The target is a putative cysteine protease, or possibly one domain of it. The site is a patch of loops, short helical stretches and a little strand, mixing aromatic and polar side chains. The binder is a nanobody, whose variable loops are CDR1, CDR2 and CDR3.

Target sequence: MVNLPVPYLSQNDNQNNPSGSCNVTSMAMVCKFLHPSRNFGKTNKSEQLEDFIYRDFLNRGLSRHNPHDMDEWFKLNKVASVFDGSATLEDIKAHLDRGYPVIIHGYFTAFGHIVVVTGYDETGLIINDPYGEYPYKNWNTGEGVHYSYDLINRTCNIDGIWAHFPFIED

Starting nanobody: EVQLQESGGGLVQAGGSLRLSCAASGSNFRIMVFGWYRQAPGKQREVVAVIDGEGNTDYVDSVKGRFTISRDNAKNTVYLQMNSLKPEDTAVYYCNVESPFPRFINEWGKGTLVTVSS

In silico complex, binder last:
Amino acid sequence: MVNLPVPYLSQNDNQNNPSGSCNVTSMAMVCKFLHPSRNFGKTNKSEQLEDFIYRDFLNRGLSRHNPHDMDEWFKLNKVASVFDGSATLEDIKAHLDRGYPVIIHGYFTAFGHIVVVTGYDETGLIINDPYGEYPYKNWNTGEGVHYSYDLINRTCNIDGIWAHFPFIED
Amino acid sequence: EVQLQESGGGLVQAGGSLRLSCAASGSNFRIMVFGWYRQAPGKQREVVAVIDGEGNTDYVDSVKGRFTISRDNAKNTVYLQMNSLKPEDTAVYYCNVESPFPRFINEWGKGTLVTVSS
Repeated sequence: MVNLPVPYLSQNDNQNNPSGSCNVTSMAMVCKFLHPSRNFGKTNKSEQLEDFIYRDFLNRGLSRHNPHDMDEWFKLNKVASVFDGSATLEDIKAHLDRGYPVIIHGYFTAFGHIVVVTGYDETGLIINDPYGEYPYKNWNTGEGVHYSYDLINRTCNIDGIWAHFPFIED
Repeated sequence: EVQLQESGGGLVQAGGSLRLSCAASGSNFRIMVFGWYRQAPGKQREVVAVIDGEGNTDYVDSVKGRFTISRDNAKNTVYLQMNSLKPEDTAVYYCNVESPFPRFINEWGKGTLVTVSS
């Protein structure tokens, strides 16, 4: 059982494309958890970190839709991470057991979606979902939601899971 | 695999307009993310505009208000409407396509040259 205290961020209040910014919002949650005092080059204190990351992708010519560019953004900003396009639930649990969150991709929506795995128990994953709680009915927060392993396997595990494994280097 | 073919480039006077087209082949056009990028001589390729499957768009600041990206799912075609063209818009323009989970696709067209004379 793991339940990491990853700060929750909603994509729904983002200045930049709220419906299309699950990628940078999930990255921002991980950044705030792993490196809480780092500003990542953001100089405007009123700007949300996820809105800064959004602009920084554009400024660097990186695509927030490309999982390899997501890891490149991490590398360029000194966040250690490895992307695995064929990860297993066991890989995800092992990373969580080390004290680090995991970013995963899945068809929680028709166009694909990205969430932060913050923990697990015997029946599913504990997730910060920047869009809200699947199936995205009104007034449900996405903070620390429990997604069953059956749901994860149907939406995220189609020949392995697309997962980012951020960590702290020693 | 997805193949991309750009068209609509050419020579135009400053202040003029052009419309670029990117015809895409392959499956699942509707969920894919398309972009226009450009590369001027001696410079790195830069993003111009992006449109995702939901129709959300992004523009680099230098083209906001002048350029419009759009898509026609029935024709499997992405467009870049370029208005109020400036000499600094001179570049080879490339269409790009990316897929979401679960299959990674990242493909580029061969480019179309846009020349804006003063």

All structures here are computed, and every effect comes from comparing predicted interfaces, not from measurement. Numbering is sequential along each chain and follows no antibody scheme. Replacements are always in the nanobody, and each variant is built from and compared with the reference, the best design so far.

## Positions 53 and 106

What happens with glycine 53 to glutamate and asparagine 106 to aspartate? Gly53 in CDR2 grazes the target's Phe111, and Asn106 in CDR3 grazes its Asn66.

Computed binding goes down sharply, and the variant cannot be placed reliably. Glutamate may crowd a spot where glycine needs no room, but either new charge could be responsible.

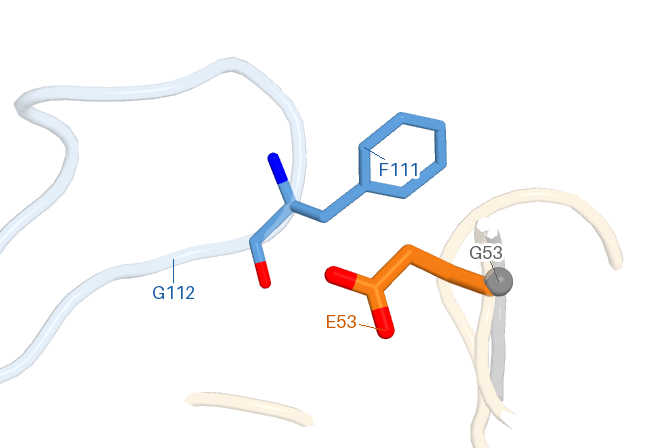
Glycine 53 to glutamate, overlaid on the reference pose near target Phe111 and Gly112, with the old side chain gray, the new one orange and target residues blue. Only one of the repeated predictions is pictured each time, with dashes for its possible hydrogen bonds; a bond that most other predictions lack is treated as absent in the text.

## Positions 53 and 99

How does the design fare with glycine 53 to aspartate and serine 99 to asparagine? Gly53 borders the target's Phe111, while Ser99 in CDR3 brushes its Trp162.

Predicted affinity falls steeply, again without a trustworthy binding position. An acid beside the hydrophobic Phe111 ring is a shared suspect, though neither variant isolates it.

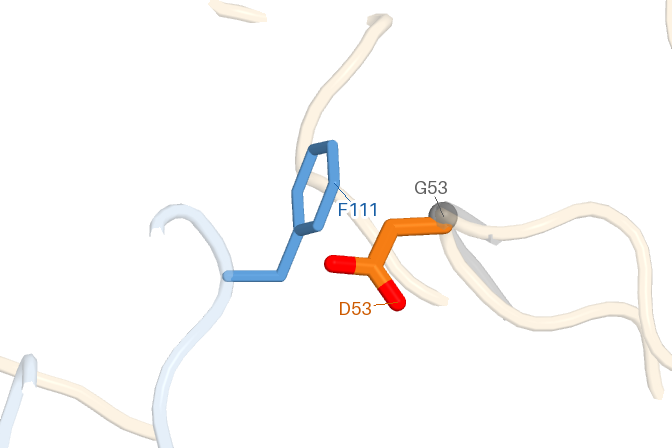
Glycine 53 to aspartate beside target Phe111.

## Positions 58 and 101

What about aspartate 58 to isoleucine with phenylalanine 101 to leucine? Asp58 in CDR2 hydrogen-bonds to the target's Asn17 and Tyr54 and forms a salt bridge with Arg64. Phe101 in CDR3 nestles among the target's His105, Gly106, Tyr107, Cys156, Ile158 and Trp162.

This variant is expected to be a much weaker binder, and its placement is uncertain. Isoleucine cannot make aspartate's polar links, and leucine may underfill the pocket; their effects cannot be separated.

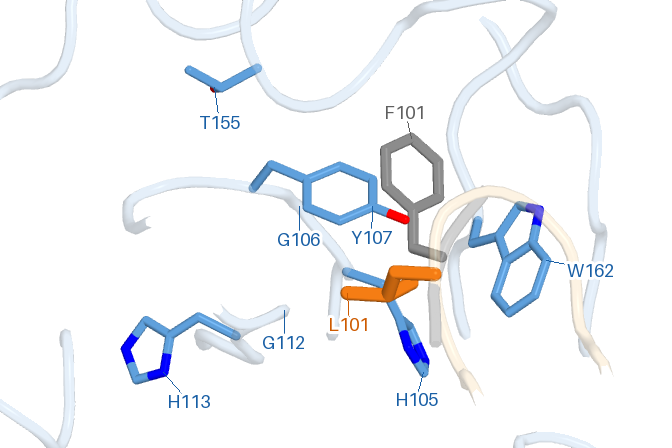
Phenylalanine 101 to leucine among target His105, Gly106, Tyr107 and Trp162.

## Positions 33 and 104

What follows from valine 33 to alanine and phenylalanine 104 to leucine? Val33 in CDR1 rests on the target's His65. Phe104 in CDR3 lies against its Asn66, Pro67, His68 and Trp162.

The pair is predicted to diminish binding greatly, leaving no dependable model of the complex. Both side chains shrink, plausibly giving up close hydrophobic contact.

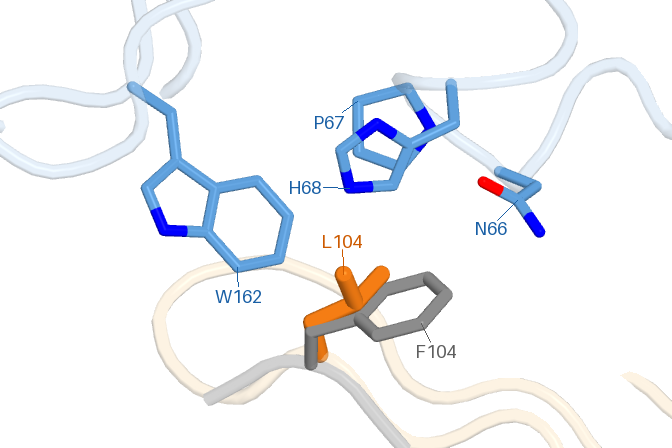
Phenylalanine 104 to leucine near target Asn66, Pro67, His68 and Trp162.

## Position 104

What does phenylalanine 104 to serine do alone? The original ring spans the target surface from Pro67 and His68 to Trp162.

Computed binding drops heavily, and no convincing arrangement emerges. This time the loss belongs to one position. Small, polar serine presumably cannot cover these target rings as a broad aromatic side chain does.

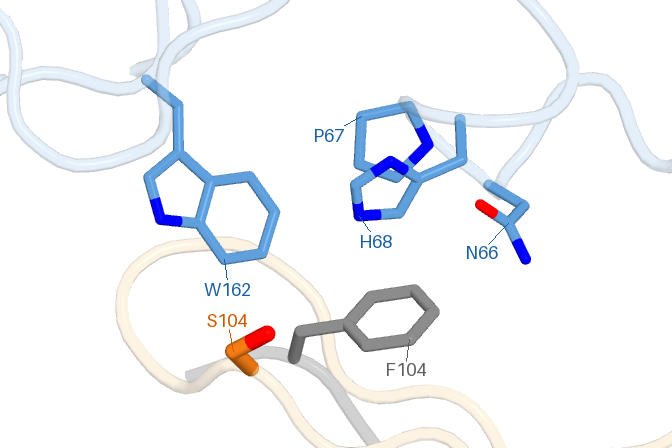
Phenylalanine 104 to serine near target Asn66, Pro67, His68 and Trp162.

## Positions 56 and 100

How do asparagine 56 to phenylalanine and proline 100 to asparagine play out? Asn56 in CDR2 touches the target's Asn17 and hydrogen-bonds to Ser19. Pro100 in CDR3 skims its Tyr107, Phe111 and Trp162.

Predicted affinity falls a long way. Asn100 gains a hydrogen bond to the Phe111 backbone, but Phe56 cannot bond to Ser19, and the binder's Thr57 and Asp58 lose their bonds to Asn17. The bulky ring may disrupt this polar network.

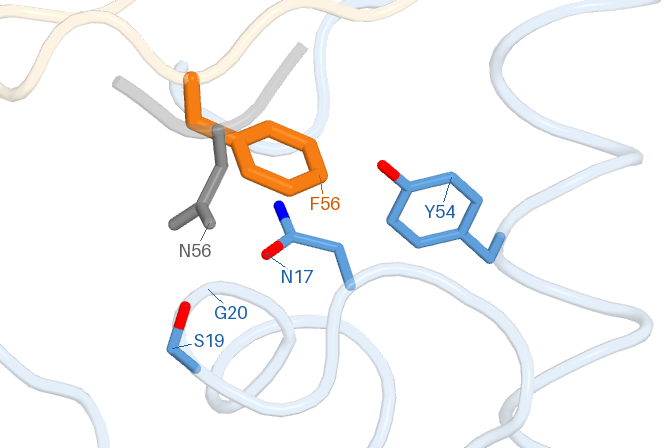
Asparagine 56 to phenylalanine near target Asn17, Ser19, Gly20 and Tyr54.

## Positions 30 and 102

What comes of arginine 30 to phenylalanine plus proline 102 to methionine? Arg30 in CDR1 just reaches the target's Phe111. Pro102 in CDR3 leans on its Ile158 and makes a backbone hydrogen bond to Trp162.

A far weaker binder is expected. Phe30 settles against Phe111, but the binder's Ile31 loses that contact. Met102 keeps the backbone bond while leaving Ile158. Removing proline may loosen CDR3, although Phe30 could also contribute.

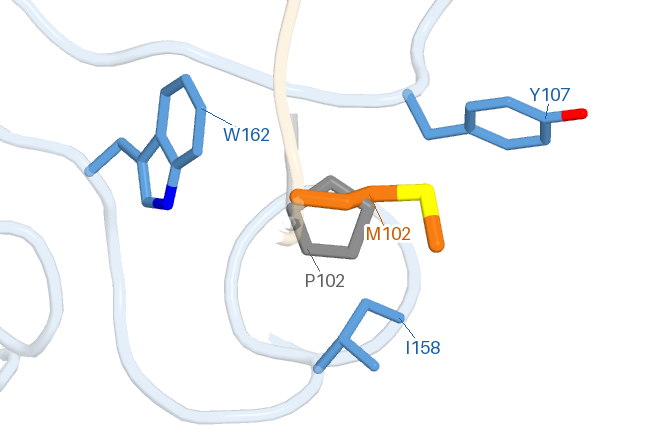
Proline 102 to methionine near target Tyr107, Ile158 and Trp162.

## Position 56

Does asparagine 56 to aspartate make a difference? The original amide sits between the target's Asn17 and Ser19.

Computed binding goes down. Asp56 keeps the Ser19 hydrogen bond but loses contact with Asn17. The shapes are nearly identical, so charge is a likely cause: the binder already has Asp52, Glu54 and Asp58 on this loop.

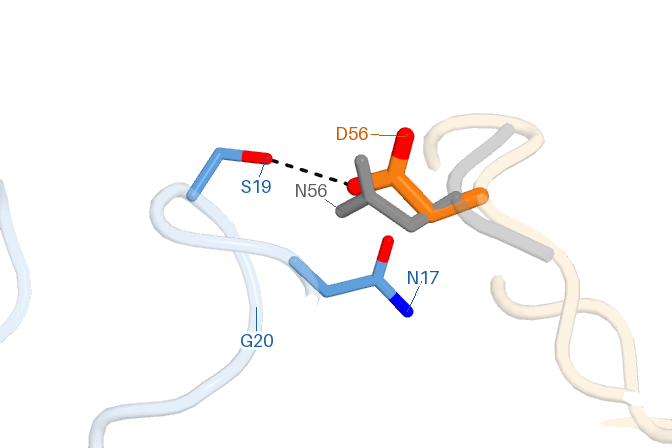
Asparagine 56 to aspartate near target Asn17, Ser19 and Gly20.

## Positions 54 and 99

What is the effect of glutamate 54 to tryptophan with serine 99 to asparagine? Glu54 in CDR2 lies along the target's Phe111, and Ser99 lightly touches its Trp162.

These replacements are predicted to diminish binding substantially. Trp54 still meets Phe111, and Asn99 only brushes Tyr107 and Trp162, so the contacts offer no clear explanation. Both variants carrying Asn99 fare poorly, but each has another replacement.

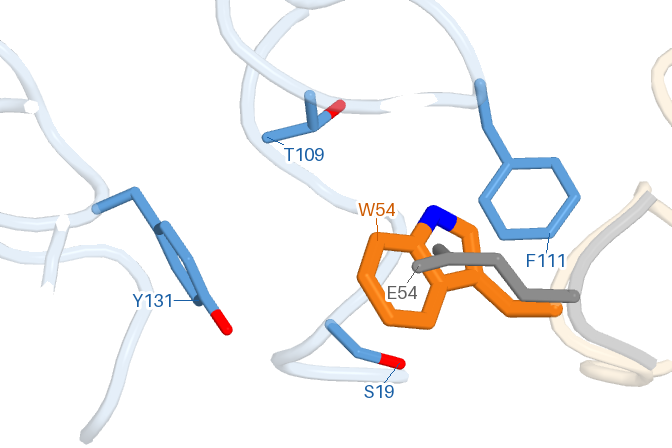
Glutamate 54 to tryptophan near target Ser19, Thr109, Phe111 and Tyr131.

## Positions 57 and 101

Where do threonine 57 to methionine and phenylalanine 101 to tyrosine lead? Thr57 in CDR2 bonds to the target's Asn17 through its backbone. Phe101 fills the pocket by the target's His105 and Trp162, with a backbone bond to Tyr107.

Predicted affinity rises, and this variant becomes the reference. Met57 preserves the backbone bond. Tyr101 gives up Tyr107 but hydrogen-bonds to the target backbone at Cys156, Asn157, Ile158 and Gly160. Its hydroxyl plausibly suits that polar edge, though Met57 may share the credit.

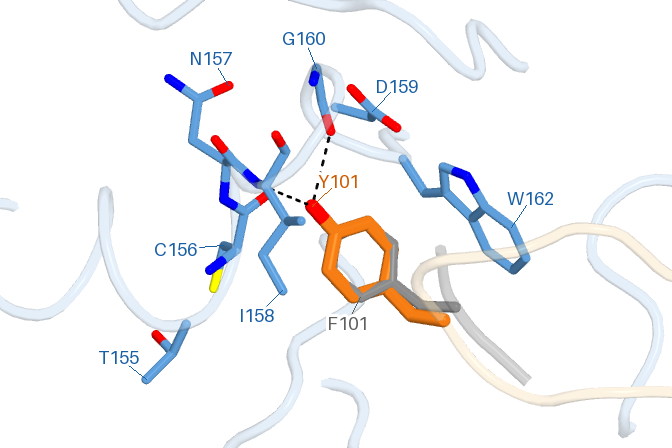
Phenylalanine 101 to tyrosine beside target residues Thr155 to Gly160 and Trp162.

## Positions 30 and 52

What if arginine 30 to serine accompanies aspartate 52 to arginine? In this reference, Arg30 grazes the target's Ala110 and Phe111, and Asp52 in CDR2 grazes its Gly20 and His65.

Computed binding plunges, with no reliable placement. A long, positive side chain at 52 may crowd His65 or repel the target's nearby Arg64, but Ser30 cannot be ruled out.

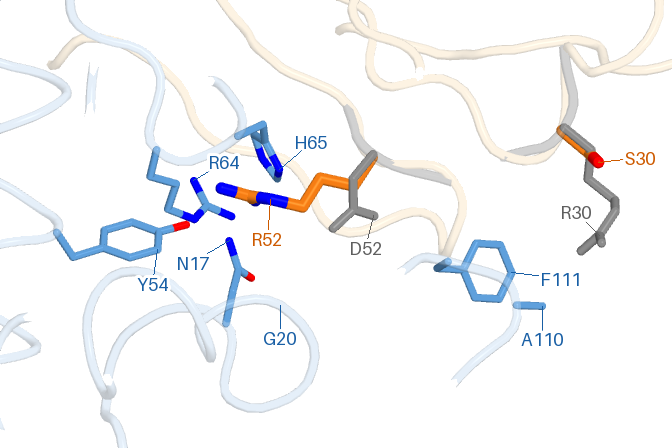
Aspartate 52 to arginine and arginine 30 to serine, overlaid on the reference pose near target Arg64, His65, Ala110 and Phe111.

## Position 54

How does glutamate 54 to arginine compare? The glutamate's contact is with the target's Phe111.

The variant is expected to be a stronger binder and takes over as the reference. Arg54 stays on Phe111, reaches Ser19 and hydrogen-bonds to Thr109. Arginine probably suits this spot because it can lie along an aromatic ring while donating hydrogen bonds at its tip. It also offsets CDR2's negative charge.

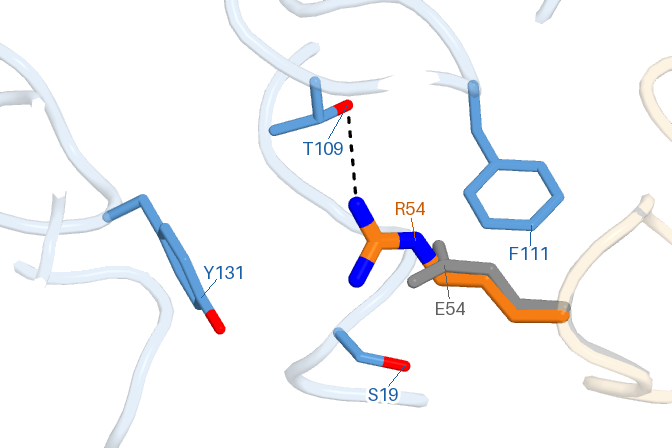
Glutamate 54 to arginine near target Ser19, Thr109, Phe111 and Tyr131.

## Positions 56 and 99

What do asparagine 56 to aspartate and serine 99 to glycine do together? Asn56 still engages the target's Asn17 and Ser19, and Ser99 remains at the edge of its Trp162.

Predicted affinity falls markedly, although both positions keep their contacts. Asp56 was already unfavorable alone, and glycine might make CDR3 too flexible, but the contacts do not account for the drop.

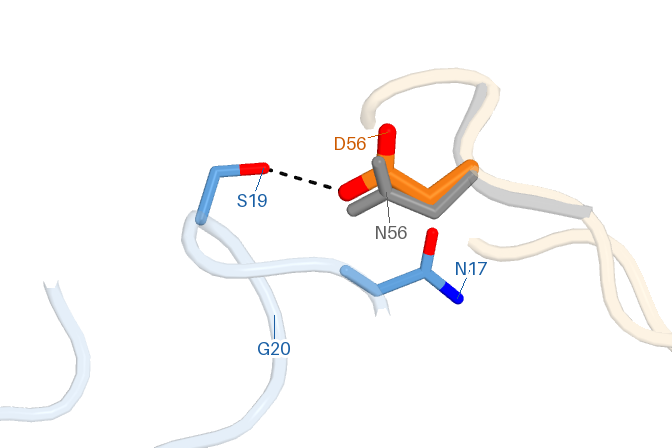
Asparagine 56 to aspartate beside target Asn17, Ser19 and Gly20.

## Position 102

What does proline 102 to methionine do by itself? Here the proline rests against the target's Ile158.

It is predicted to diminish binding severely. Met102 touches more of the target, including Tyr107, Cys156 and Ile158, and bonds through its backbone to Trp162. However, the binder's Tyr101 shifts, losing Gly106 and its bond to the Cys156 backbone. Proline's rigidity probably matters more than the extra contacts.

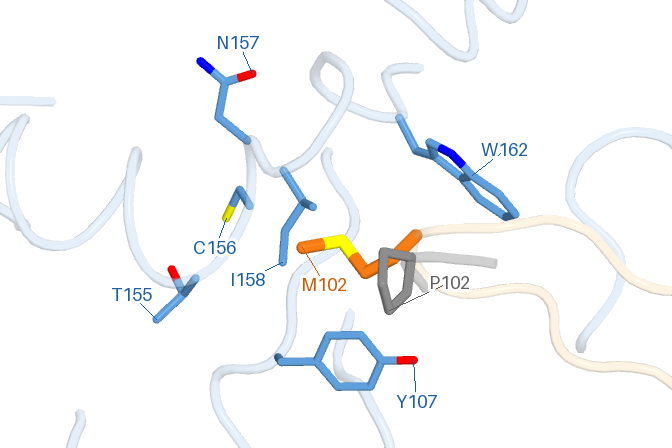
Proline 102 to methionine among target Tyr107, Cys156, Ile158 and Trp162.

## Positions 54 and 103

What results from arginine 54 to serine and arginine 103 to proline? Arg54 engages the target's Ser19, Thr109 and Phe111, while Arg103 in CDR3 skims its Trp162.

Computed binding goes down a great deal. Ser54 retains only Phe111, and Pro103 still skims Trp162. The binder's Tyr101 loses His105, Gly106 and its Cys156 bond. Serine's short reach and a proline-induced change in loop shape could both contribute.

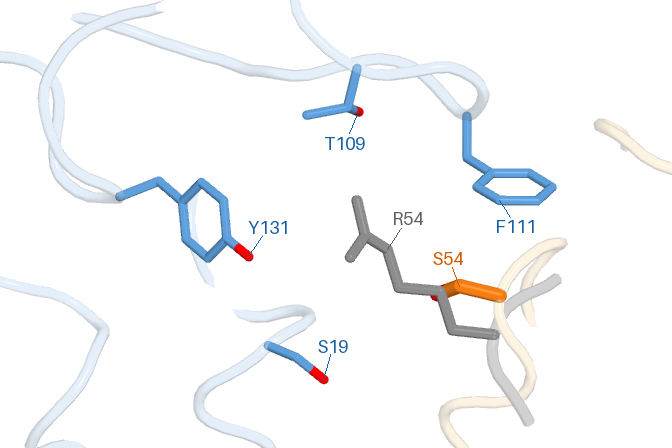
Arginine 54 to serine near target Ser19, Thr109, Phe111 and Tyr131.

## Positions 98 and 101

How does the design respond to glutamate 98 to leucine and tyrosine 101 to methionine? Glu98 in CDR3 hydrogen-bonds to the target's Ser63 and Asn66. Tyr101 occupies the pocket and bonds to the target backbone around Ile158.

The pair is predicted to boost binding, making this the reference. Leu98 fits against His65 and Asn66. Met101 touches His105, Gly106, Tyr107 and Trp162 and restores the backbone bond to Tyr107. Nonpolar contact and no longer burying a charge may outweigh the lost hydrogen bonds, but neither replacement is tested alone.

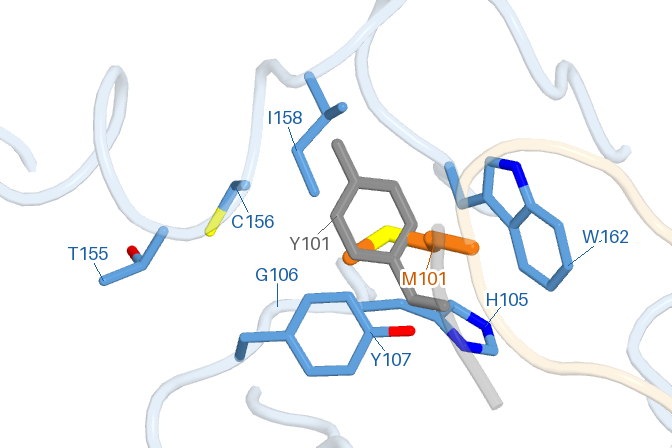
Tyrosine 101 to methionine among target His105, Gly106, Tyr107 and Trp162.

## Position 100

What does proline 100 to asparagine do on its own? The proline now sits against the target's Tyr107.

Predicted affinity is essentially unchanged, so the reference stays. Asn100 keeps Tyr107 and adds a hydrogen bond to the Phe111 backbone, perhaps offsetting lost rigidity. This points to Phe56 as the cause of the earlier paired loss, though the reference has since changed.

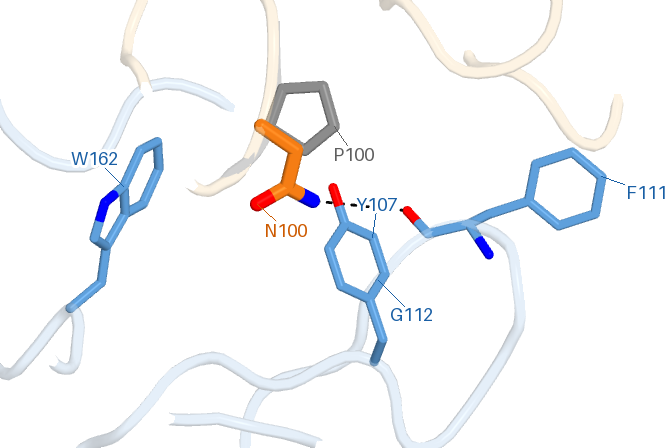
Proline 100 to asparagine near target Tyr107, Phe111, Gly112 and Trp162.

## The final design

The best design carries glutamate 54 to arginine, threonine 57 to methionine, glutamate 98 to leucine and phenylalanine 101 to methionine. It is expected to be a much stronger binder than the start, and its interface is modelled with confidence.

Final nanobody: EVQLQESGGGLVQAGGSLRLSCAASGSNFRIMVFGWYRQAPGKQREVVAVIDGRGNMDYVDSVKGRFTISRDNAKNTVYLQMNSLKPEDTAVYYCNVLSPMPRFINEWGKGTLVTVSS

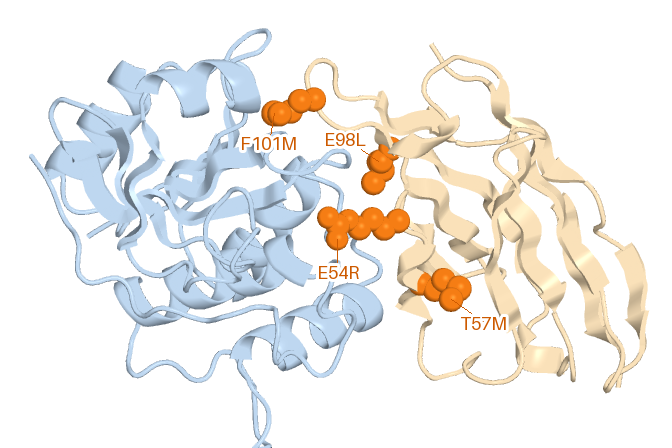
The final complex, with the target pale blue, the binder pale orange and side chains that differ from the start as orange spheres.

## What this target wants

In CDR3, the predictions favor phenylalanine at 104 against the target's Pro67, His68 and Trp162, and a rigid proline at 102. Position 101 needs to fill the pocket by the target's His105 and Trp162: phenylalanine, tyrosine and methionine all fit, with methionine and Leu98 the best pairing tried. Position 100 accepts proline or asparagine.

In CDR2, they favor neutral Asn56 and acidic Asp58 facing the target's Asn17, Ser19, Tyr54 and Arg64. Arginine is preferred at 54, where it still meets Phe111 in the final model, although its Thr109 bond is absent. The binder's Ile31, Val33 and framework Val47 add hydrophobic contact.

The clearest things to avoid are serine at 104, methionine at 102 and aspartate at 56. Acids at 53, arginine at 52, phenylalanine at 56 and replacements of Ser99 are also suspect, though they appear only in pairs. At this site, extra contacts alone do not ensure better predicted binding.